Mutating a nanobody against a HicB-like antitoxin

The target is a bacterial protein containing a HicB-like antitoxin domain, and the sequence used may cover only that domain: MRYLVVIEKGSDNYSAYLPDVPGCVAAGRTPEETLQLLAEALELHLEGLKEDGLPIPTPTSVANYIEIEHVSAG

The binding site spans several strands, their adjoining loops and parts of the helices. The starting binder is this nanobody: QLQLVESGGGLVQAGGSLRLSCTASGSTALMGWFRQGPGKEREFVAVINVDSGSTYYVDSVKGRFTISRDNAKNTLYLQMNSLKSEDTAVYYCAAISASDYSRTYWGKGTRVTVSS

Computed backbone of the complex, before any changes:
């Protein structure tokens, strides 16, 4: 089972979240560290849901890219 | 050690507004609000990235709650409008320290009661 992750670059760090798992977030100094910390947070979050008898979120989000050749304002 | 102190909770009538504050004792990378209603598990409310200002909310509060931050005071806010009885909970401030991204710090919470 795979969940989509969105990683955002800040000035001095990165942050990440999962569109299909609200409230599961992480930050880090690199995208790789941020993803590792998010994965750890996600495992704990899903484990807690199981222990509480709550539903595991279904991954429904996908991401894609749209290529733009060249866009000029003027 | 990062310390978080919440304030601003209270009793408010449905449809009303309340503003929560949370002051942090050190540098933070992410700050957010969680809440725990009577007999319920702690749930996510909102988060803000301290550097970028990007925000993310749980669907049930979108359009009613606004998370914000005053960098000079190192203070996180939650403006809660159009309050509903379902918003009754203890609200917790949470933060990830800018010096140790592996740890989440929590405040002691502030109680919000929304009467019908």
């Amino acid at each position: 089972m795979r969940y989509l992750v969105v990683i955002e670059k800040g000035s001095d760090n990165y942050s990440a979240y999962l569109p299909d798992v609200p409230g599961c977030v992480a930050a880090g100094r690199t995208p790789e560290e941020t993803l590792q910390l998010l994965a750890e947070a996600l495992e704990l979050h899903l484990e807690g849901l199981k222990e509480d008898g709550l539903p595991i979120p279904t991954p429904t989000s996908v991401a894609n890219y749209i290529e733009i050749e060249h866009v000029s304002a003027g | 050690q990062l310390q978080l102190v919440e304030s601003g909770g209270g009793l408010v009538q449905a449809g009303g507004s309340l503003r929560l504050s949370c002051t942090a004792s050190g540098s933070t990378a992410l700050m957010g609000w969680f809440r725990q209603g009577p007999g319920k598990e702690r749930e996510f409310v909102a988060v803000i990235n301290v550097d970028s200002g990007s925000t993310y909310y749980v669907d049930s509060v979108k359009g009613r709650f606004t998370i914000s931050r005053d960098n000079a005071k190192n203070t996180l806010y939650l403006q809660m409008n159009s309050l509903k009885s379902e918003d009754t909970a203890v609200y917790y401030c949470a933060a990830i320290s800018a010096s140790d991204y592996s740890r989440t710090y929590w405040g002691k919470g502030t109680r919000v009661t929304v009467s019908s």

Residues are numbered sequentially along each chain, without an antibody scheme. All structures here are computed, and every verdict on binding is a prediction from a modeled interface rather than a measurement.

The target's strands present acidic E8, polar S15 and a largely hydrophobic patch of Y17, V25, A26 and A27. At the start, binder L30 lies against target V25 to A27, binder F44 against target P22 and G23, and binder Y101 across target N13, A27, G28 and R29. Hydrogen bonds join binder N49 to target S15, binder D51 to target N13 and the D12 backbone, and binder S54 to target E8.

What does V47→W + S52→I, in and beside the binder's CDR2 loop, do to the starting design? The pair is predicted to be strongly beneficial, giving the best design so far. V47 only grazes target V25, whereas the broad tryptophan ring rests on both Y17 and V25. S52 has no lasting contact, but isoleucine reaches target E8. Binder D51 also shifts from the like-charged target D12 toward G10 and S11. Fuller packing and less repulsion probably help, though neither mutation can be credited alone.

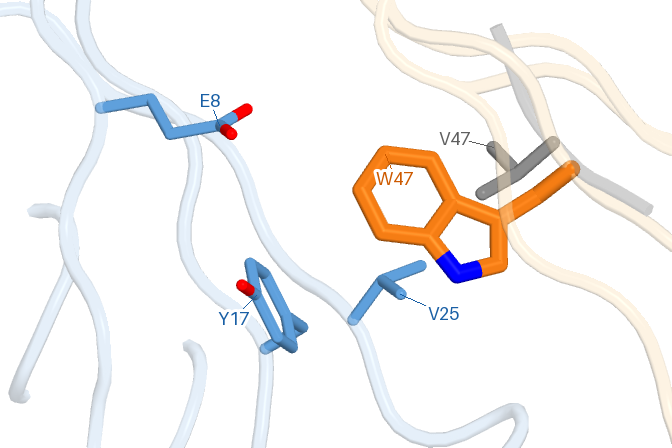
V47→W near target E8, Y17 and V25, with the old side chain gray, the new one orange and target residues blue. In every panel, a dashed line is a polar contact in that particular model; the description keeps to bonds found in a majority of the models.

With those two carried forward, how does L30→R + D51→N fare? It is predicted to be strongly deleterious. L30, in CDR1, normally covers target S15 and V25 to A27, while binder D51 hydrogen bonds to target S11. The new design cannot be placed reliably, so its contacts are unknown. A charged arginine is plausibly ill suited to that mostly nonpolar strand.

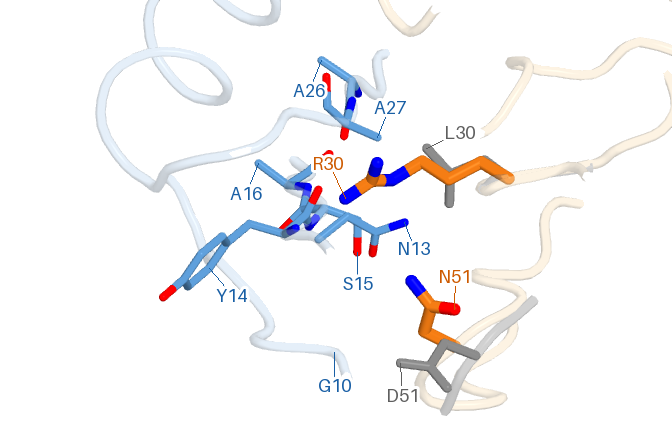
L30→R + D51→N overlaid on the earlier pose, near target G10, S15, A26 and A27.

What follows from Y101→W in CDR3? This swap is predicted to be strongly deleterious, and tyrosine stays. Both rings lie against target N13, A27, G28 and R29, so the contacts do not explain the loss. Tryptophan's different shape or lack of a hydroxyl may matter.

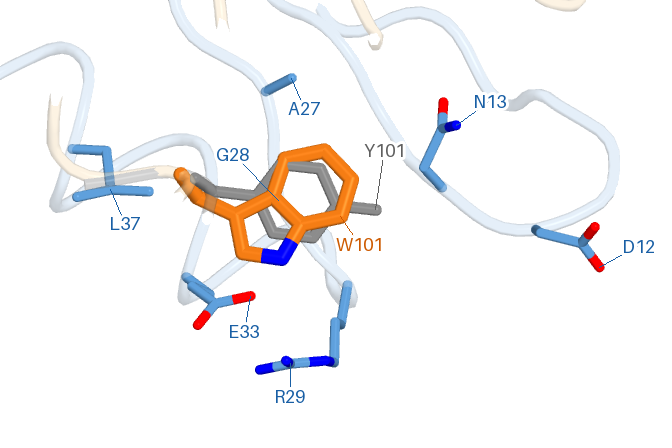
Y101→W beside target N13, A27, G28 and R29.

How does W47→V + I52→N compare with the best design so far? The predicted effect is strongly deleterious, so neither mutation is kept. They remove the ring on target Y17 and V25 and the isoleucine against target E8, and no dependable pose emerges. The smaller valine and polar asparagine presumably cannot supply the same packing.

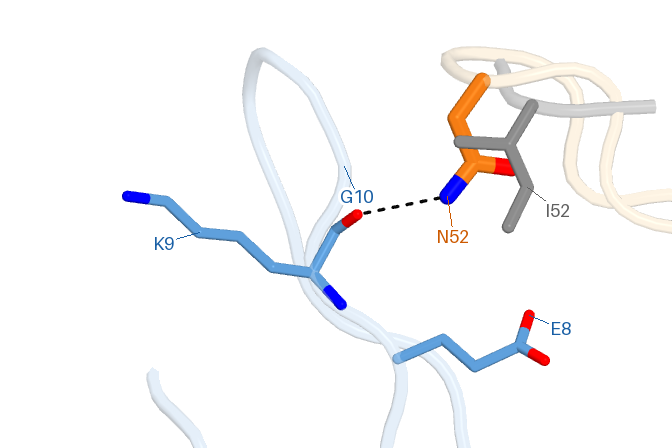
I52→N beside target E8, K9 and G10.

What happens when CDR3 takes I96→N + Y101→T? The combination is predicted to be strongly deleterious and is dropped. Beforehand, I96 sits on target A26 and Y101 spans target N13 and A27 to R29. The new design has no trustworthy placement, perhaps because two small polar side chains replace much of the loop's packing surface.

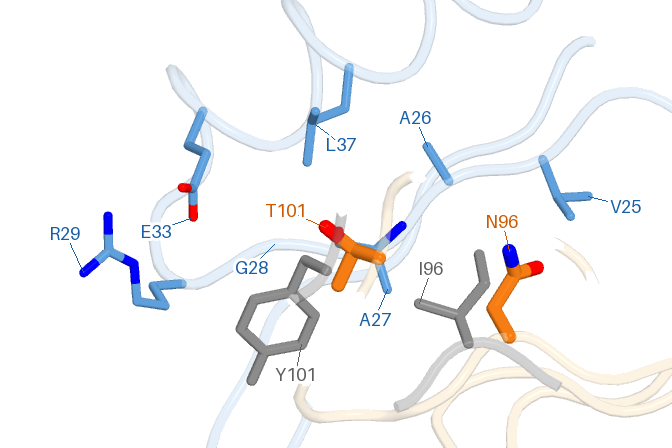
I96→N + Y101→T with target V25 to R29, E33 and L37.

What is the effect of S54→R + S99→E, in CDR2 and CDR3? It is predicted to be beneficial, and this becomes the best design so far. Serine's hydrogen bond to target E8 gives way to a salt bridge, and the long arginine also lies against target E8 and Y17. S99 has no stable partner, and E99 only brushes target R29. Binder L30 and D51 lose some contacts, although D51 keeps its bond to the target S11 backbone. Arginine looks the likelier contributor, but it is not tested alone.

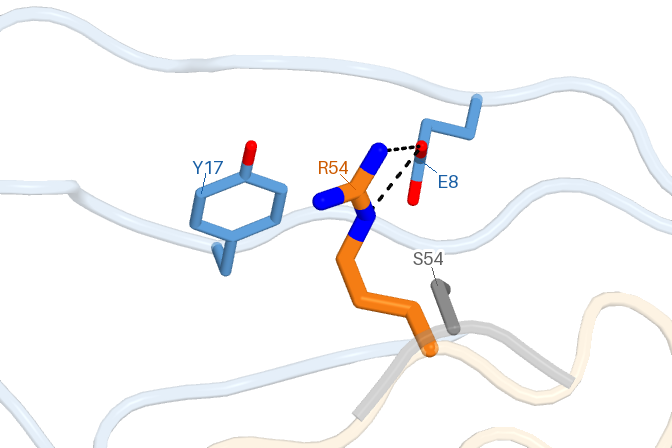
S54→R beside target E8 and Y17.

Starting from that design, what does D51→N + R54→M do? These CDR2 mutations are predicted to be strongly deleterious. The bond to the target S11 backbone and the salt bridge to target E8 disappear, and the nanobody docks differently, with N51 just reaching target G23 and M54 against target E40, A41 and L44. The two charged residues may therefore help set the orientation, and both are retained.

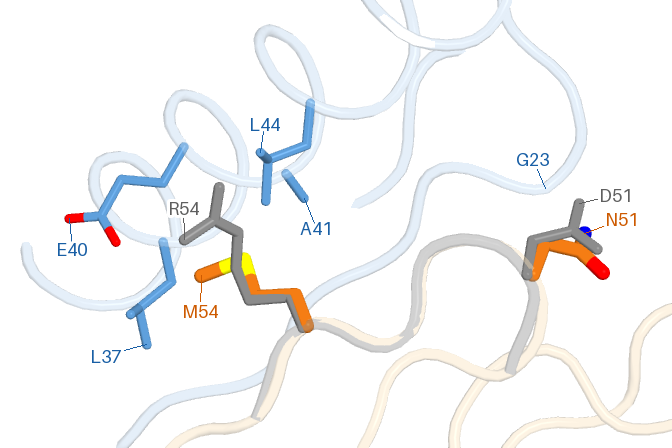
D51→N + R54→M near target G23, E40, A41 and L44, with the old binder overlaid on the new pose.

What if W47→V + R54→S restores two starting residues? The reversion is predicted to be deleterious and is not adopted. In the best design so far, W47 covers target G23 and V25 and hydrogen bonds to the G23 backbone, whereas valine scarcely reaches V25. Serine still bonds to target E8 but gives up the salt bridge and the Y17 contact. Added packing by binder L30 and I96 apparently falls short of compensating.

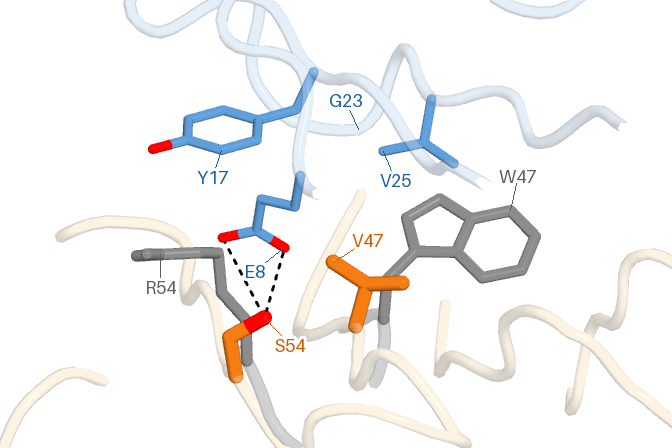
W47→V + R54→S with target E8, Y17, G23 and V25.

How does the binder respond to Y101→L? Leucine is predicted to be strongly deleterious. It still meets target N13, A27, G28 and R29, and binder I96 gains contact with target A26, but the hydrogen bond that tyrosine now makes to target N13 is lost. That bond, the flat ring or both may be important.

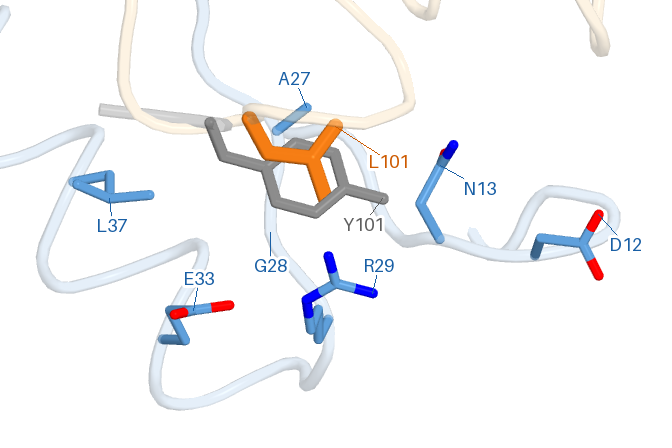
Y101→L beside target N13, A27, G28 and R29.

What does Y101→I do in the same background? It too is predicted to be strongly deleterious. Isoleucine touches the same target residues as tyrosine but cannot bond to N13 through its side chain. Binder W47 also loses its packing on target G23, as does binder I52 on target G10, suggesting that the change disturbs the wider fit.

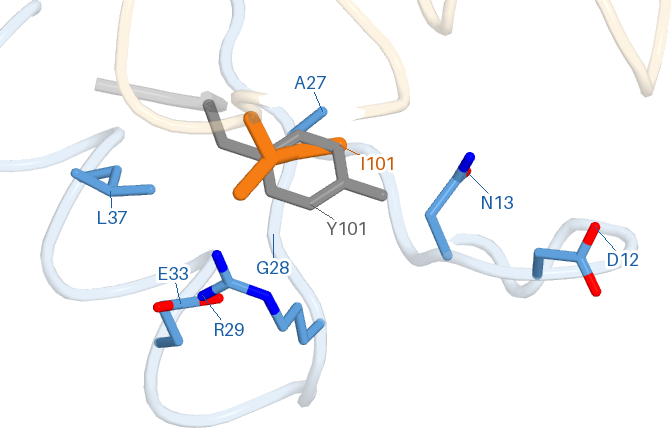
Y101→I beside target N13, A27, G28 and R29.

Where does N49→Q + E99→Y, in CDR2 and CDR3, leave the design? The prediction is strongly deleterious, and the best design so far stands. N49 hydrogen bonds to target S15 and E99 skims target R29, but their replacements cannot be located with confidence. Glutamine may be too long for the S15 bond, or tyrosine may fit poorly, and this pair cannot separate the two.

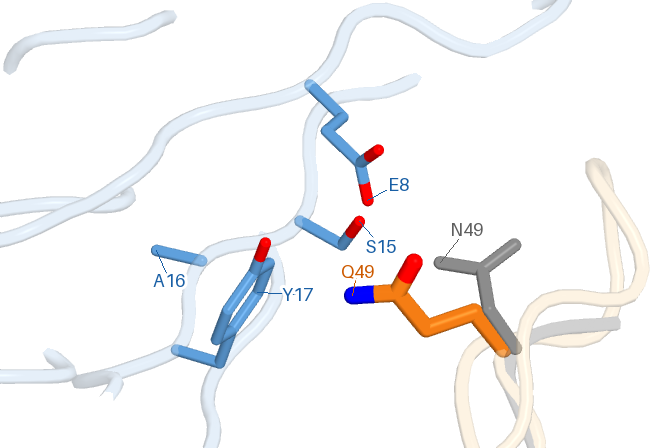
N49→Q overlaid on the earlier pose, near target E8, S15, A16 and Y17.

What comes of Y101→S? Serine is predicted to be strongly deleterious. It hydrogen bonds to the target A27 backbone, but tyrosine's broad packing and its bond to target N13 are gone. Elsewhere, binder L30 and D51 gain contacts while binder I52 leaves target G10. A hydroxyl without the ring's reach seems insufficient.

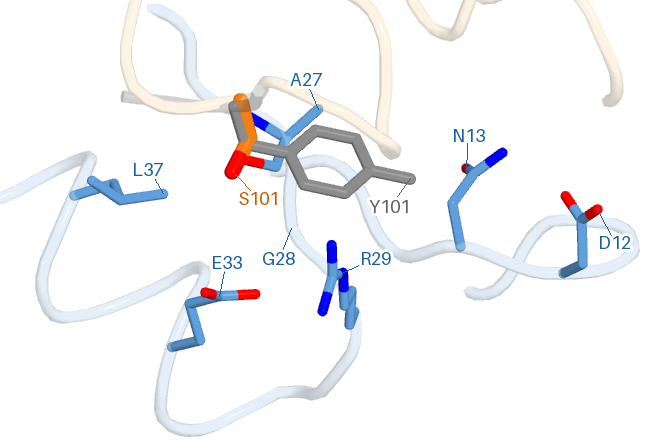
Y101→S beside target N13, A27, G28 and R29.

How does Y56→I, at the far edge of CDR2, turn out? It is predicted to be beneficial and joins the best design so far. Tyrosine contacts target Y17 and V25, while isoleucine contacts only Y17. The gain belongs to this one mutation, yet the contacts do not account for it. A compact side chain might sit more comfortably on a patch shared with binder W47 and R54.

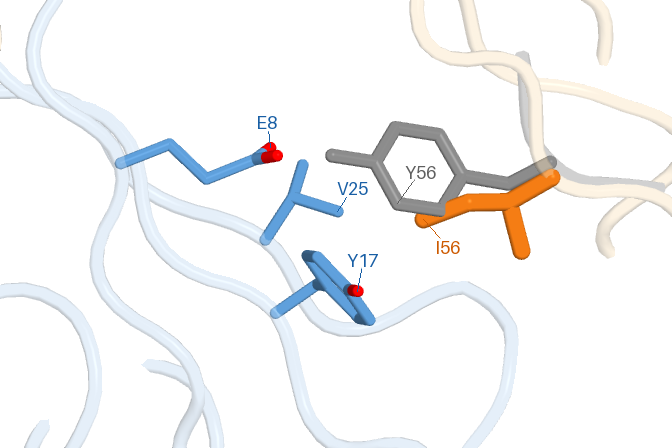
Y56→I beside target E8, Y17 and V25.

With I56 in place, what does W47→V + R54→S do? Here the reversion is predicted to be strongly deleterious. Valine holds on to target V25 but loses the packing and backbone bond at target G23. Serine offers target E8 a hydrogen bond in place of a salt bridge and leaves Y17. The larger penalty could mean that W47 and R54 matter more once position 56 is smaller.

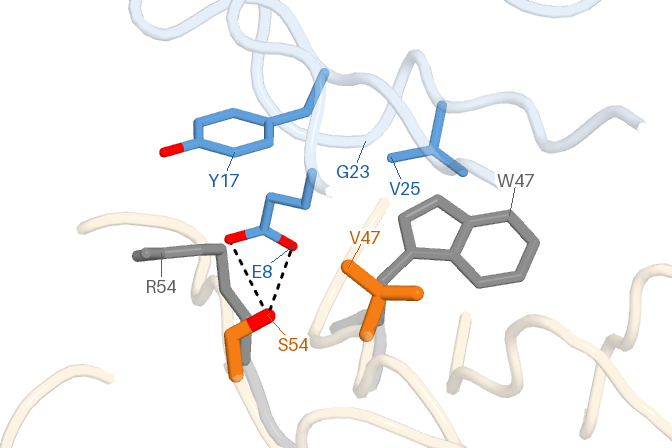
W47→V + R54→S with target E8, Y17, G23 and V25.

What is the result of W47→R + D51→L? Together they are predicted to be strongly deleterious. Tryptophan's hold on target G23 and V25 and aspartate's on target G10 and S11 are given up, and no convincing pose results. Each may be a mismatch, with a charge facing nonpolar surface and a hydrocarbon facing a polar loop.

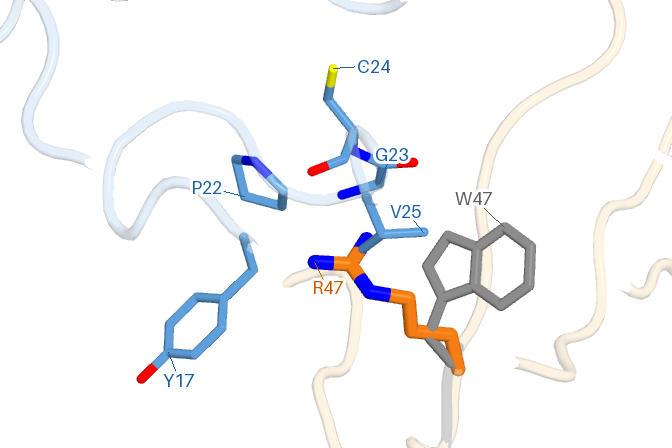
W47→R overlaid on the earlier pose, near target Y17, P22, G23 and V25.

What about D51→I alone? This mutation is predicted to be strongly deleterious, so aspartate remains. D51 nestles against target G10 and S11 and bonds to the S11 backbone, while isoleucine makes only glancing contact with S11. With nothing else changed, the result suggests that this loop favors a short, hydrogen-bonding partner.

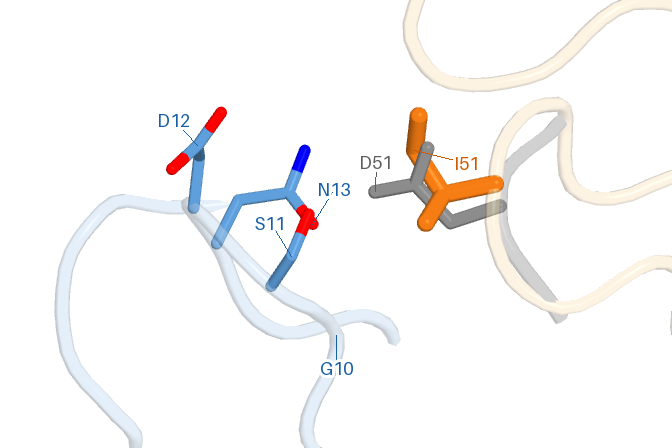
D51→I beside target G10, S11, D12 and N13.

How does A29→N + Y101→I, in CDR1 and CDR3, perform? It is predicted to be strongly deleterious. A29 lightly touches target N13 and A27, whereas asparagine packs against N13 and hydrogen bonds to it, and binder D51 gains a bond there too. Isoleucine, however, leaves tyrosine's site for target E33 and L37 on a helix. New bonds to N13 apparently cannot replace the tyrosine.

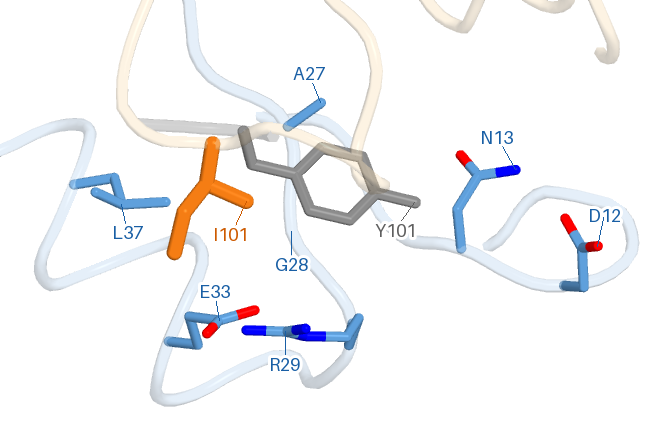
Y101→I with target N13, A27, R29, E33 and L37.

The best design overall carries V47→W + S52→I + S54→R + Y56→I + S99→E, a set predicted to be strongly beneficial relative to the start, with a confidently modeled interface. Its sequence is: QLQLVESGGGLVQAGGSLRLSCTASGSTALMGWFRQGPGKEREFVAWINVDIGRTIYVDSVKGRFTISRDNAKNTLYLQMNSLKSEDTAVYYCAAISAEDYSRTYWGKGTRVTVSS

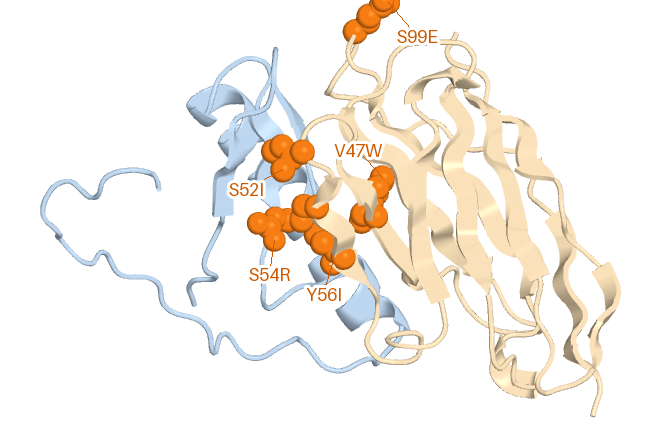
The final complex, with the target pale blue, the binder pale orange and side chains that differ from the start as orange spheres.

For this target, the predictions favor a binder that covers the hydrophobic strand surface and places specific polar partners around it. Single mutations give the clearest support to tyrosine at binder position 101, across target N13 and A27 to R29, aspartate at 51, by the target S11 backbone, and isoleucine over tyrosine at 56, against target Y17. Paired mutations support tryptophan at 47 over target G23 and V25, with isoleucine at 52 and positively charged arginine at 54 around target E8. They are also consistent with keeping hydrophobic L30 and I96 on target V25 and A26, and the short amide of binder N49 at target S15. Binder F44 and E41 make contact but are untested, and the value of binder E99 is uncertain.

The predictions disfavor replacing binder Y101 with tryptophan, an aliphatic residue or a small polar one, making position 51 hydrophobic, and shrinking 47 and 54 together. More tentatively, they argue against arginine at binder positions 30 and 47, which face the target's nonpolar patch.